Our target is a DUF4397 domain-containing protein from Eubacteriales, or possibly one domain of it: MANYSTVYGIVGSVTPFYTTVSDHSCSLLISVNTQTMGQINFVVSPQTFVLEQHTFGQGEPIIGIYDTSVPVPLIYPPQYQAVVLAQNTFGYRAALNYFDEDLLSVDQTMKLNIPSDGSTQVLLVNGQNFAYNPGDHYLFILYMSDSMNPSTEVTPQKIIVFCNSDE

And here is our starting design, an 89-residue minibinder: SEQEAITARVRAEYERLLVQFDAKMAEYDAMMRPLYEQAQEYYRQGDYDNYRATVAEIEEKNDAFFGENEAFMDRFFDVATELAARLAQ

Computed backbone of the complex, before any changes:
Amino acid sequence: MANYSTVYGIVGSVTPFYTTVSDHSCSLLISVNTQTMGQINFVVSPQTFVLEQHTFGQGEPIIGIYDTSVPVPLIYPPQYQAVVLAQNTFGYRAALNYFDEDLLSVDQTMKLNIPSDGSTQVLLVNGQNFAYNPGDHYLFILYMSDSMNPSTEVTPQKIIVFCNSDE
Amino acid sequence: SEQEAITARVRAEYERLLVQFDAKMAEYDAMMRPLYEQAQEYYRQGDYDNYRATVAEIEEKNDAFFGENEAFMDRFFDVATELAARLAQ
Repeated sequence: MANYSTVYGIVGSVTPFYTTVSDHSCSLLISVNTQTMGQINFVVSPQTFVLEQHTFGQGEPIIGIYDTSVPVPLIYPPQYQAVVLAQNTFGYRAALNYFDEDLLSVDQTMKLNIPSDGSTQVLLVNGQNFAYNPGDHYLFILYMSDSMNPSTEVTPQKIIVFCNSDE
Repeated sequence: SEQEAITARVRAEYERLLVQFDAKMAEYDAMMRPLYEQAQEYYRQGDYDNYRATVAEIEEKNDAFFGENEAFMDRFFDVATELAARLAQ
């Protein structure tokens, strides 16, 4: 079972990351000055999902998500493989987790509310509308920071559905 | 304009906080880099007990540092985010 962590920060630099002996690279190294982890580096590959295909530059607020179950090299600053990157100009929060058919995360930390008025966008990774219950999928969720009363219920602005391999 | 004046004040506050941020990150780097090097050496030696203890110390030191600096980091990142939003308009 994959386990993801979300990092919030400000982009420090964007440089090529070479994975072959080629004179070019399809991967980048994005340094991030984080709110809670010092400086870290994200390896951004062709497989990284970048919300709205945003192009990052120095000084931009950023959300990054990486898989904590993947071993990382013991190097400093720490280096992680980016699974998701998103622009964070408006101070959103984000998570990537598996949600069951009732929209409860499998770690039971979060329950999603999707209003019937359509105020939550539910999209495929390619940006097209997903017209079904997004449960029983890994979901990237984007939501506003609210003071939580004892409820773990969240009404997100956006849900990105990561379809299962047999879909 | 009033919006340009507000943006200039936010930028000035950001720049002031950035000096302090850089100093705090230099402290963090000075504390953490030797611990990472120590963990690497224990791992290379096959001393996994001391490797794990050093990793635990890294985690403890990180939590303490950002716990002690929480208010500053919150303020800095709020101002950085506000500036980014204003410059994007």

The site mixes strands and loops, and the binder meets it with two helices. Helix 1 reaches the target's Asn33, Gly38 and the loop around Leu74 and Tyr76. Helix 2 lies along the target's Thr34 to Gly38, and reaches Gly9, Ile10 and Pro61.

Every structure here, and every conclusion about binding, comes from computation rather than measurement. Each trial makes one mutation in the binder and compares it with the incumbent, the best design so far.

## Trial 1: Asp29→Phe

We begin on helix 1, where Asp29 rests against the target's Tyr76 and hydrogen-bonds to it. Going by the prediction, Asp29→Phe appears to compromise binding severely. There is no reliable pose, so we cannot inspect new contacts. A phenyl ring cannot replace that hydrogen bond, and its bulk may also be unwelcome. We keep the aspartate.

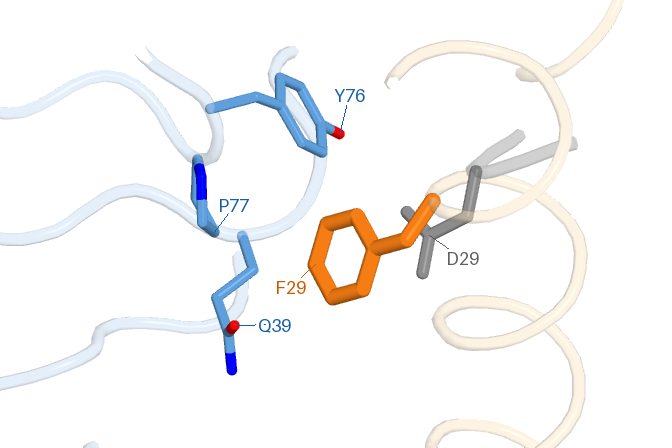
Asp29→Phe near the target's Gln39, Tyr76 and Pro77, with the old side chain gray, the new one orange and the target's residues blue. Each close-up shows one of several predicted models, with close polar atoms joined by dashes; the text follows the consensus of the predictions, so the two can differ.

## Trial 2: Met73→Ser

Over on helix 2, Met73 only grazes the target's Gln35. The verdict on Met73→Ser is reduced predicted binding, so the methionine stays. Serine does form a hydrogen bond to the backbone of Gln35, but that presumably fails to make up for losing a long, nonpolar side chain.

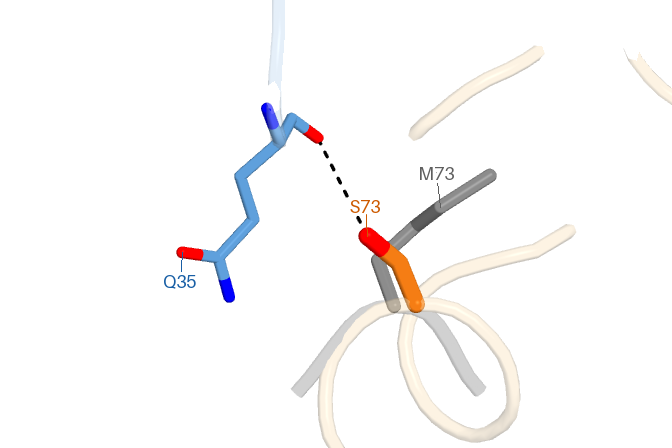
Met73→Ser beside the target's Gln35.

## Trial 3: Met25→Arg

Met25, on helix 1, just brushes the target's Gly38. In this model, Met25→Arg appears to leave the binder no better or worse at binding. Arginine hydrogen-bonds to the target's Asn33. Farther along, the binder's Tyr43 meets the target's Leu74, while its Tyr36 loses Leu74 and Ile75. Gains and losses may simply cancel, and the incumbent stands.

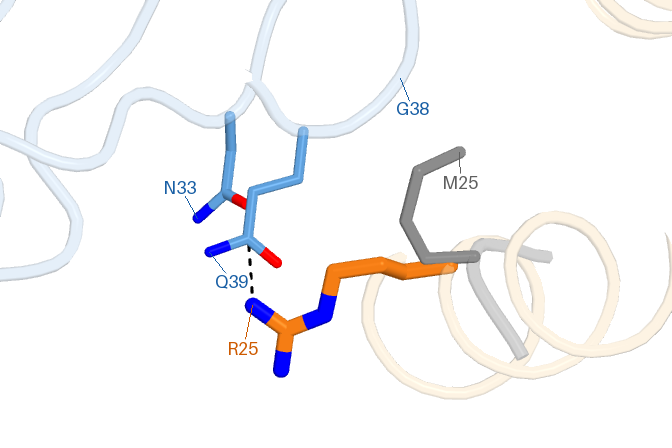
Met25→Arg with the target's Asn33, Gly38 and Gln39.

## Trial 4: Ala80→Asp

Ala80, on helix 2, sits against the target's Ile10. By the prediction, Ala80→Asp appears to be neutral. Aspartate keeps that contact. Elsewhere some packing appears, including the binder's Phe76 on Ile10, while its Asn62 loses a hydrogen bond to the backbone of the target's Thr36. A short charged side chain seems tolerable here, but we do not carry it forward.

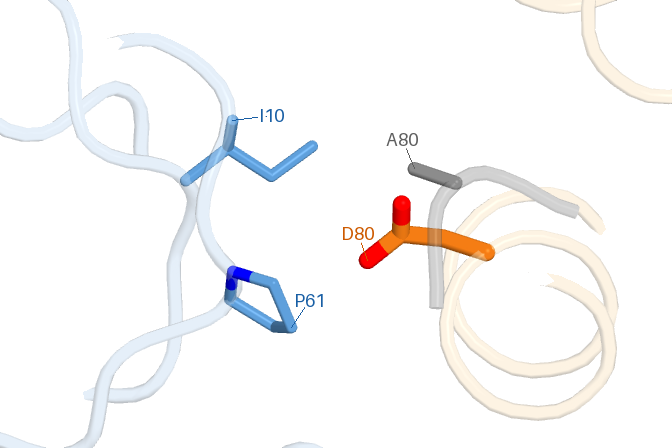
Ala80→Asp near the target's Ile10 and Pro61.

## Trial 5: Met73→Asn

We return to Met73 and its light touch on the target's Gln35. The computed verdict on Met73→Asn is reduced binding. Like serine, asparagine bonds to the Gln35 backbone. Meanwhile the binder's Asp74 loses its hydrogen bond to Gln35, and its Tyr36 leaves the target's Ile75. Both polar replacements add a bond yet fare worse, which suggests that methionine's nonpolar bulk is worth more. Met73 stays.

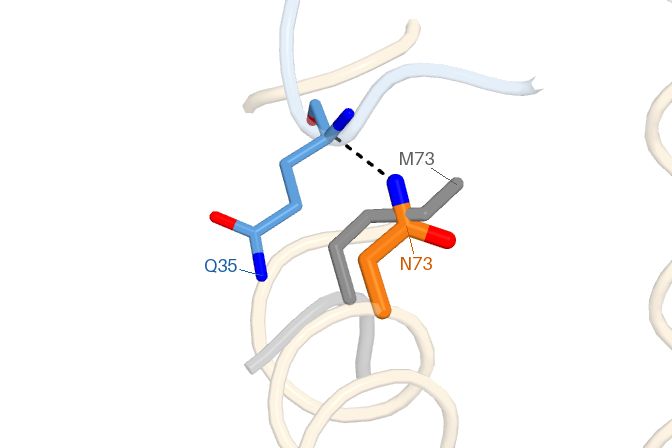
Met73→Asn next to the target's Gln35.

## Trial 6: Ala80→Trp

Now take Ala80 again, with its methyl group against the target's Ile10. In this model, Ala80→Trp appears to leave the binder worse at binding. Tryptophan touches both Ile10 and the target's Pro61, so contacts alone do not explain the decline. Since aspartate was tolerated, size is a plausible culprit: the large ring may keep the helix from settling. We keep alanine.

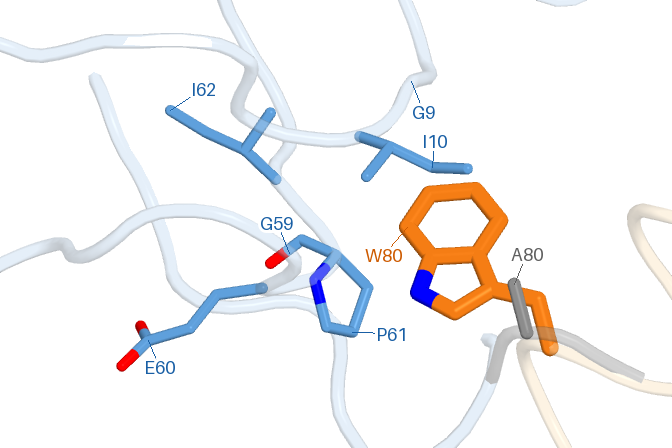
Ala80→Trp among target residues including Gly9, Ile10, Glu60 and Pro61.

## Trial 7: Phe77→Gln

Phe77, on helix 2, spreads across the target's Gly9, Ile10, Thr34 and Gln35. According to the prediction, Phe77→Gln appears to compromise binding. Glutamine holds on to Gln35 alone, although the binder's Met25 gains packing on the target's Gly38. A flexible polar chain is probably a poor substitute for a flat ring covering that patch. The incumbent stands.

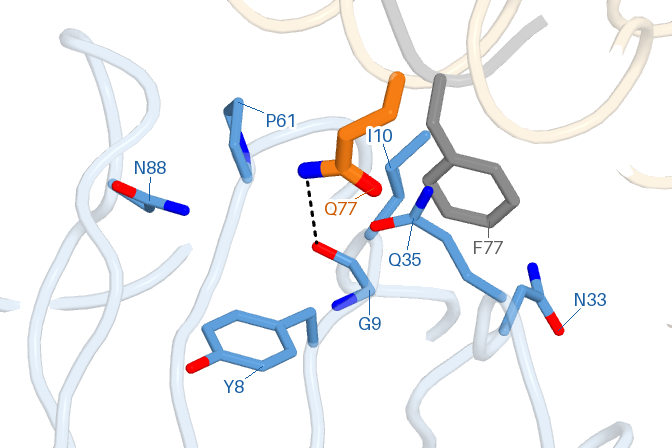
Phe77→Gln with nearby target residues, including Gly9, Ile10 and Gln35.

## Trial 8: Asp22→Asn

Asp22, on helix 1, makes no consistent contact with the target. The verdict on Asp22→Asn is improved predicted binding, and this becomes our incumbent. Asparagine makes no consistent contact either, but the binder's Met25 now rests on the target's Gly38, and its Tyr28 on the target's Met37. Removing a negative charge may let this stretch of helix sit closer, though the contacts offer no direct explanation.

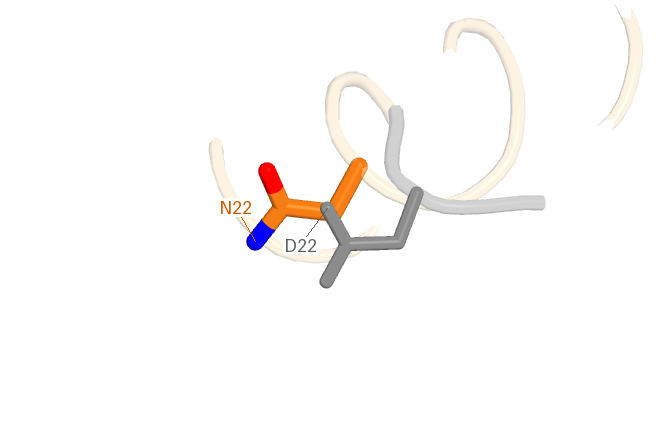
Asp22→Asn, with no target residue close enough to be drawn.

## Trial 9: Phe77→Leu

Back to Phe77, whose ring covers the patch around the target's Gly9, Ile10, Thr34 and Gln35. In this model, Phe77→Leu appears to leave the binder far worse at binding. Leucine reaches only Ile10 and Gln35. On helix 1, Met25 loses the target's Gly38, and Tyr28 loses both packing and a hydrogen bond with the target's Met37. Taken with glutamine, this suggests that the patch needs the breadth of a ring, and that being hydrophobic is not enough. Phe77 stays.

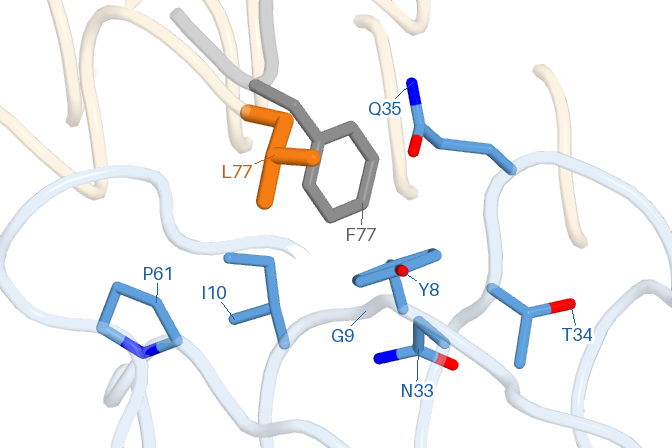
Phe77→Leu with nearby target residues, including Gly9, Ile10, Thr34 and Gln35.

## Trial 10: Met25→Ile

In the incumbent, Met25 lies against the target's Gly38. Going by the prediction, Met25→Ile appears to boost binding, and we carry it forward along with Asn22. Isoleucine packs against both Gly38 and the target's Asn33. The binder's Phe21 gains the target's Ile10, and its Ala85 forms a backbone-to-backbone hydrogen bond with the target's Thr89. Against that, the binder's Tyr28 and Asn62 lose their bonds to the target backbone at Met37 and Thr36, respectively. A compact, branched side chain may fit here more snugly than a long, flexible methionine or arginine.

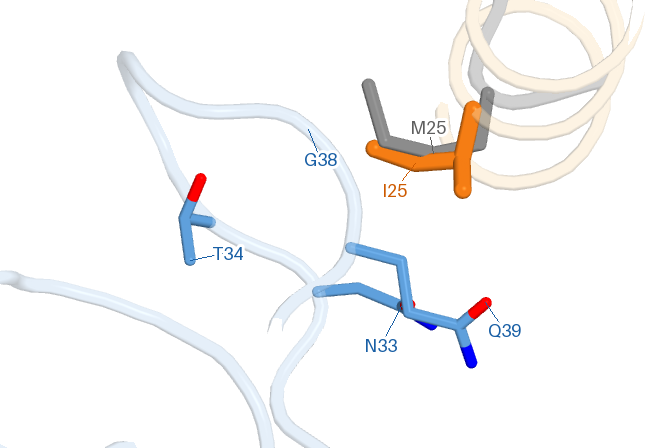
Met25→Ile with the target's Asn33, Thr34, Gly38 and Gln39.

## Trial 11: Phe21→Trp

One helical turn away, Phe21 touches the target's Ile10 and Asn33. The computed verdict on Phe21→Trp is sharply reduced binding. Tryptophan hydrogen-bonds to Asn33 and packs on it and the target's Gly38, but gives up Ile10. Other contacts shuffle, with some gains, but the binder's Ile25 loses Asn33, its Tyr28 loses Met37, and its Phe76 loses Ile10. The larger ring probably shifts the binder out of a better fit. We keep phenylalanine.

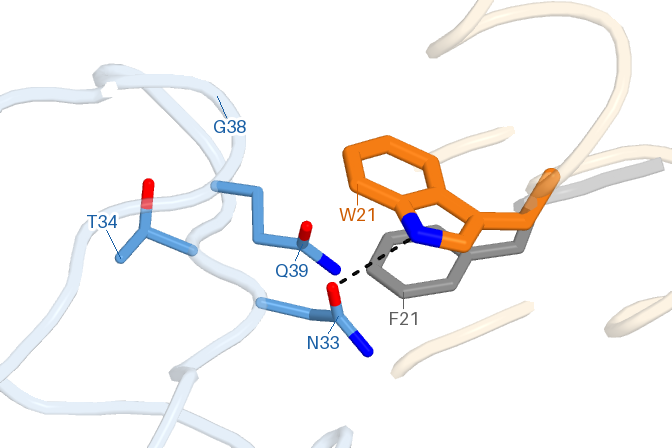
Phe21→Trp with the target's Asn33, Thr34, Gly38 and Gln39, the old binder laid onto the new pose.

## Trial 12: Ala88→Gln

Near the end of helix 2, Ala88 has only a glancing contact with the target's Thr89. In this model, Ala88→Gln appears to leave binding about where it was. Glutamine packs against Thr89 and hydrogen-bonds to it. At the edge of an interface, such a bond may do little more than replace one with water. The incumbent stands.

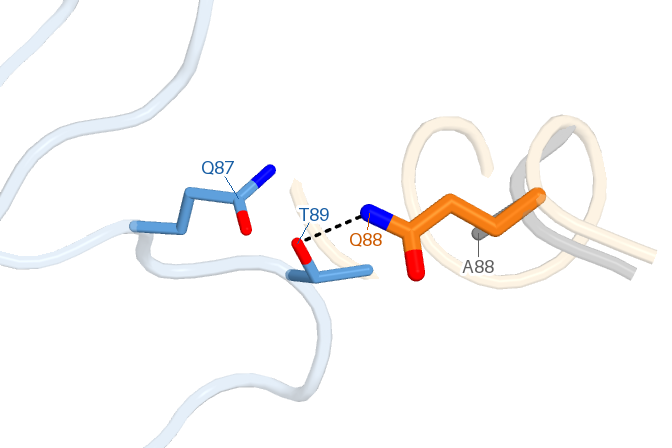
Ala88→Gln near the target's Gln87 and Thr89.

## Trial 13: Tyr14→Lys

Tyr14, on helix 1, only skims the target's Gly59. By the prediction, Tyr14→Lys appears to be neutral. Lysine makes no lasting contact with the target, which suggests that the tyrosine's light touch contributes little. With nothing gained, we keep Tyr14.

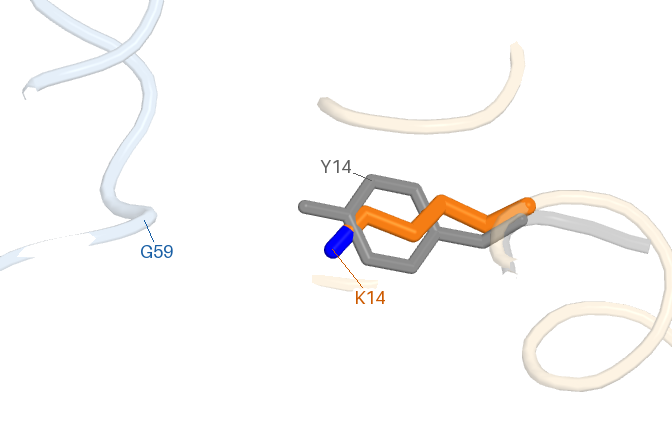
Tyr14→Lys near the target's Gly59.

## Trial 14: Ala84→Lys

Ala84, on helix 2, rests on the target's Pro61 and Thr89. The verdict on Ala84→Lys is essentially unchanged predicted binding. Lysine keeps Pro61 and swaps Thr89 for the target's Gln87. The binder's Asp78 and Thr81 gain packing on the target's Phe90, while its Ala85 loses both that contact and its backbone bond to Thr89. This end of the interface seems able to rearrange at little cost. We keep alanine.

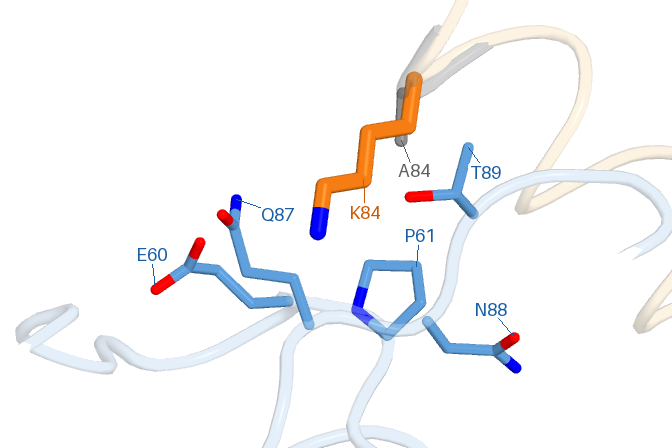
Ala84→Lys among target residues including Pro61, Gln87 and Thr89.

## Trial 15: Tyr51→Phe

In the incumbent, Tyr51 on helix 2 makes only slight contact with the target's Leu74. In this model, Tyr51→Phe appears to leave the binder no better or worse at binding. Phenylalanine does pack against Leu74, a natural nonpolar pairing, but the contact is perhaps too peripheral to matter. The incumbent stands.

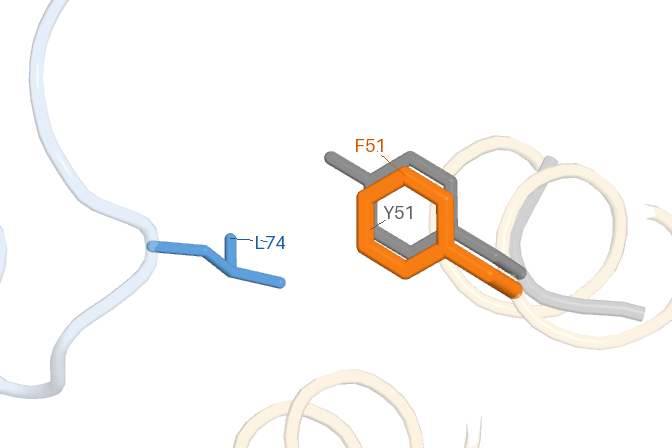
Tyr51→Phe beside the target's Leu74.

## What this target wants

Our best design carries Asp22→Asn and Met25→Ile. It is predicted to bind far better than the starting design, with a confidently modelled interface.

Here is its sequence: SEQEAITARVRAEYERLLVQFNAKIAEYDAMMRPLYEQAQEYYRQGDYDNYRATVAEIEEKNDAFFGENEAFMDRFFDVATELAARLAQ

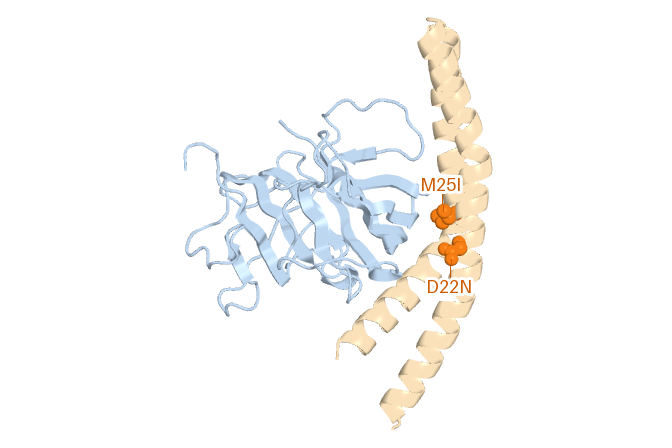
The whole final complex, with the target pale blue, the binder pale orange and the side chains that differ from the start shown as orange spheres.

So what do the predictions favor? First, rings of the right size. The binder's Phe77 covers the target's Tyr8, Gly9, Ile10, Thr34 and Gln35, and its Phe21 bridges Ile10 and Asn33. They also favor compact, nonpolar isoleucine at binder position 25, against the target's Asn33 and Gly38, and uncharged asparagine over aspartate at position 22. Keep the binder's Asp29 for its hydrogen bond to the target's Tyr76, its Met73 against the target's Gln35, and something small at position 80.

The binder's Tyr36 on the target's Leu74 loop, and its Phe66 along Gln35 to Gly38, also make broad contacts, though no trial tests them. Binder positions 14, 51, 84 and 88 look more forgiving, each on the evidence of one substitution.

Finally, the predictions argue against large rings at binder positions 29 and 80, tryptophan at 21, giving up the ring at 77, and short polar residues at 73. And be wary of chasing hydrogen bonds: wherever a new side chain adds one in these trials, predicted binding stays level or falls.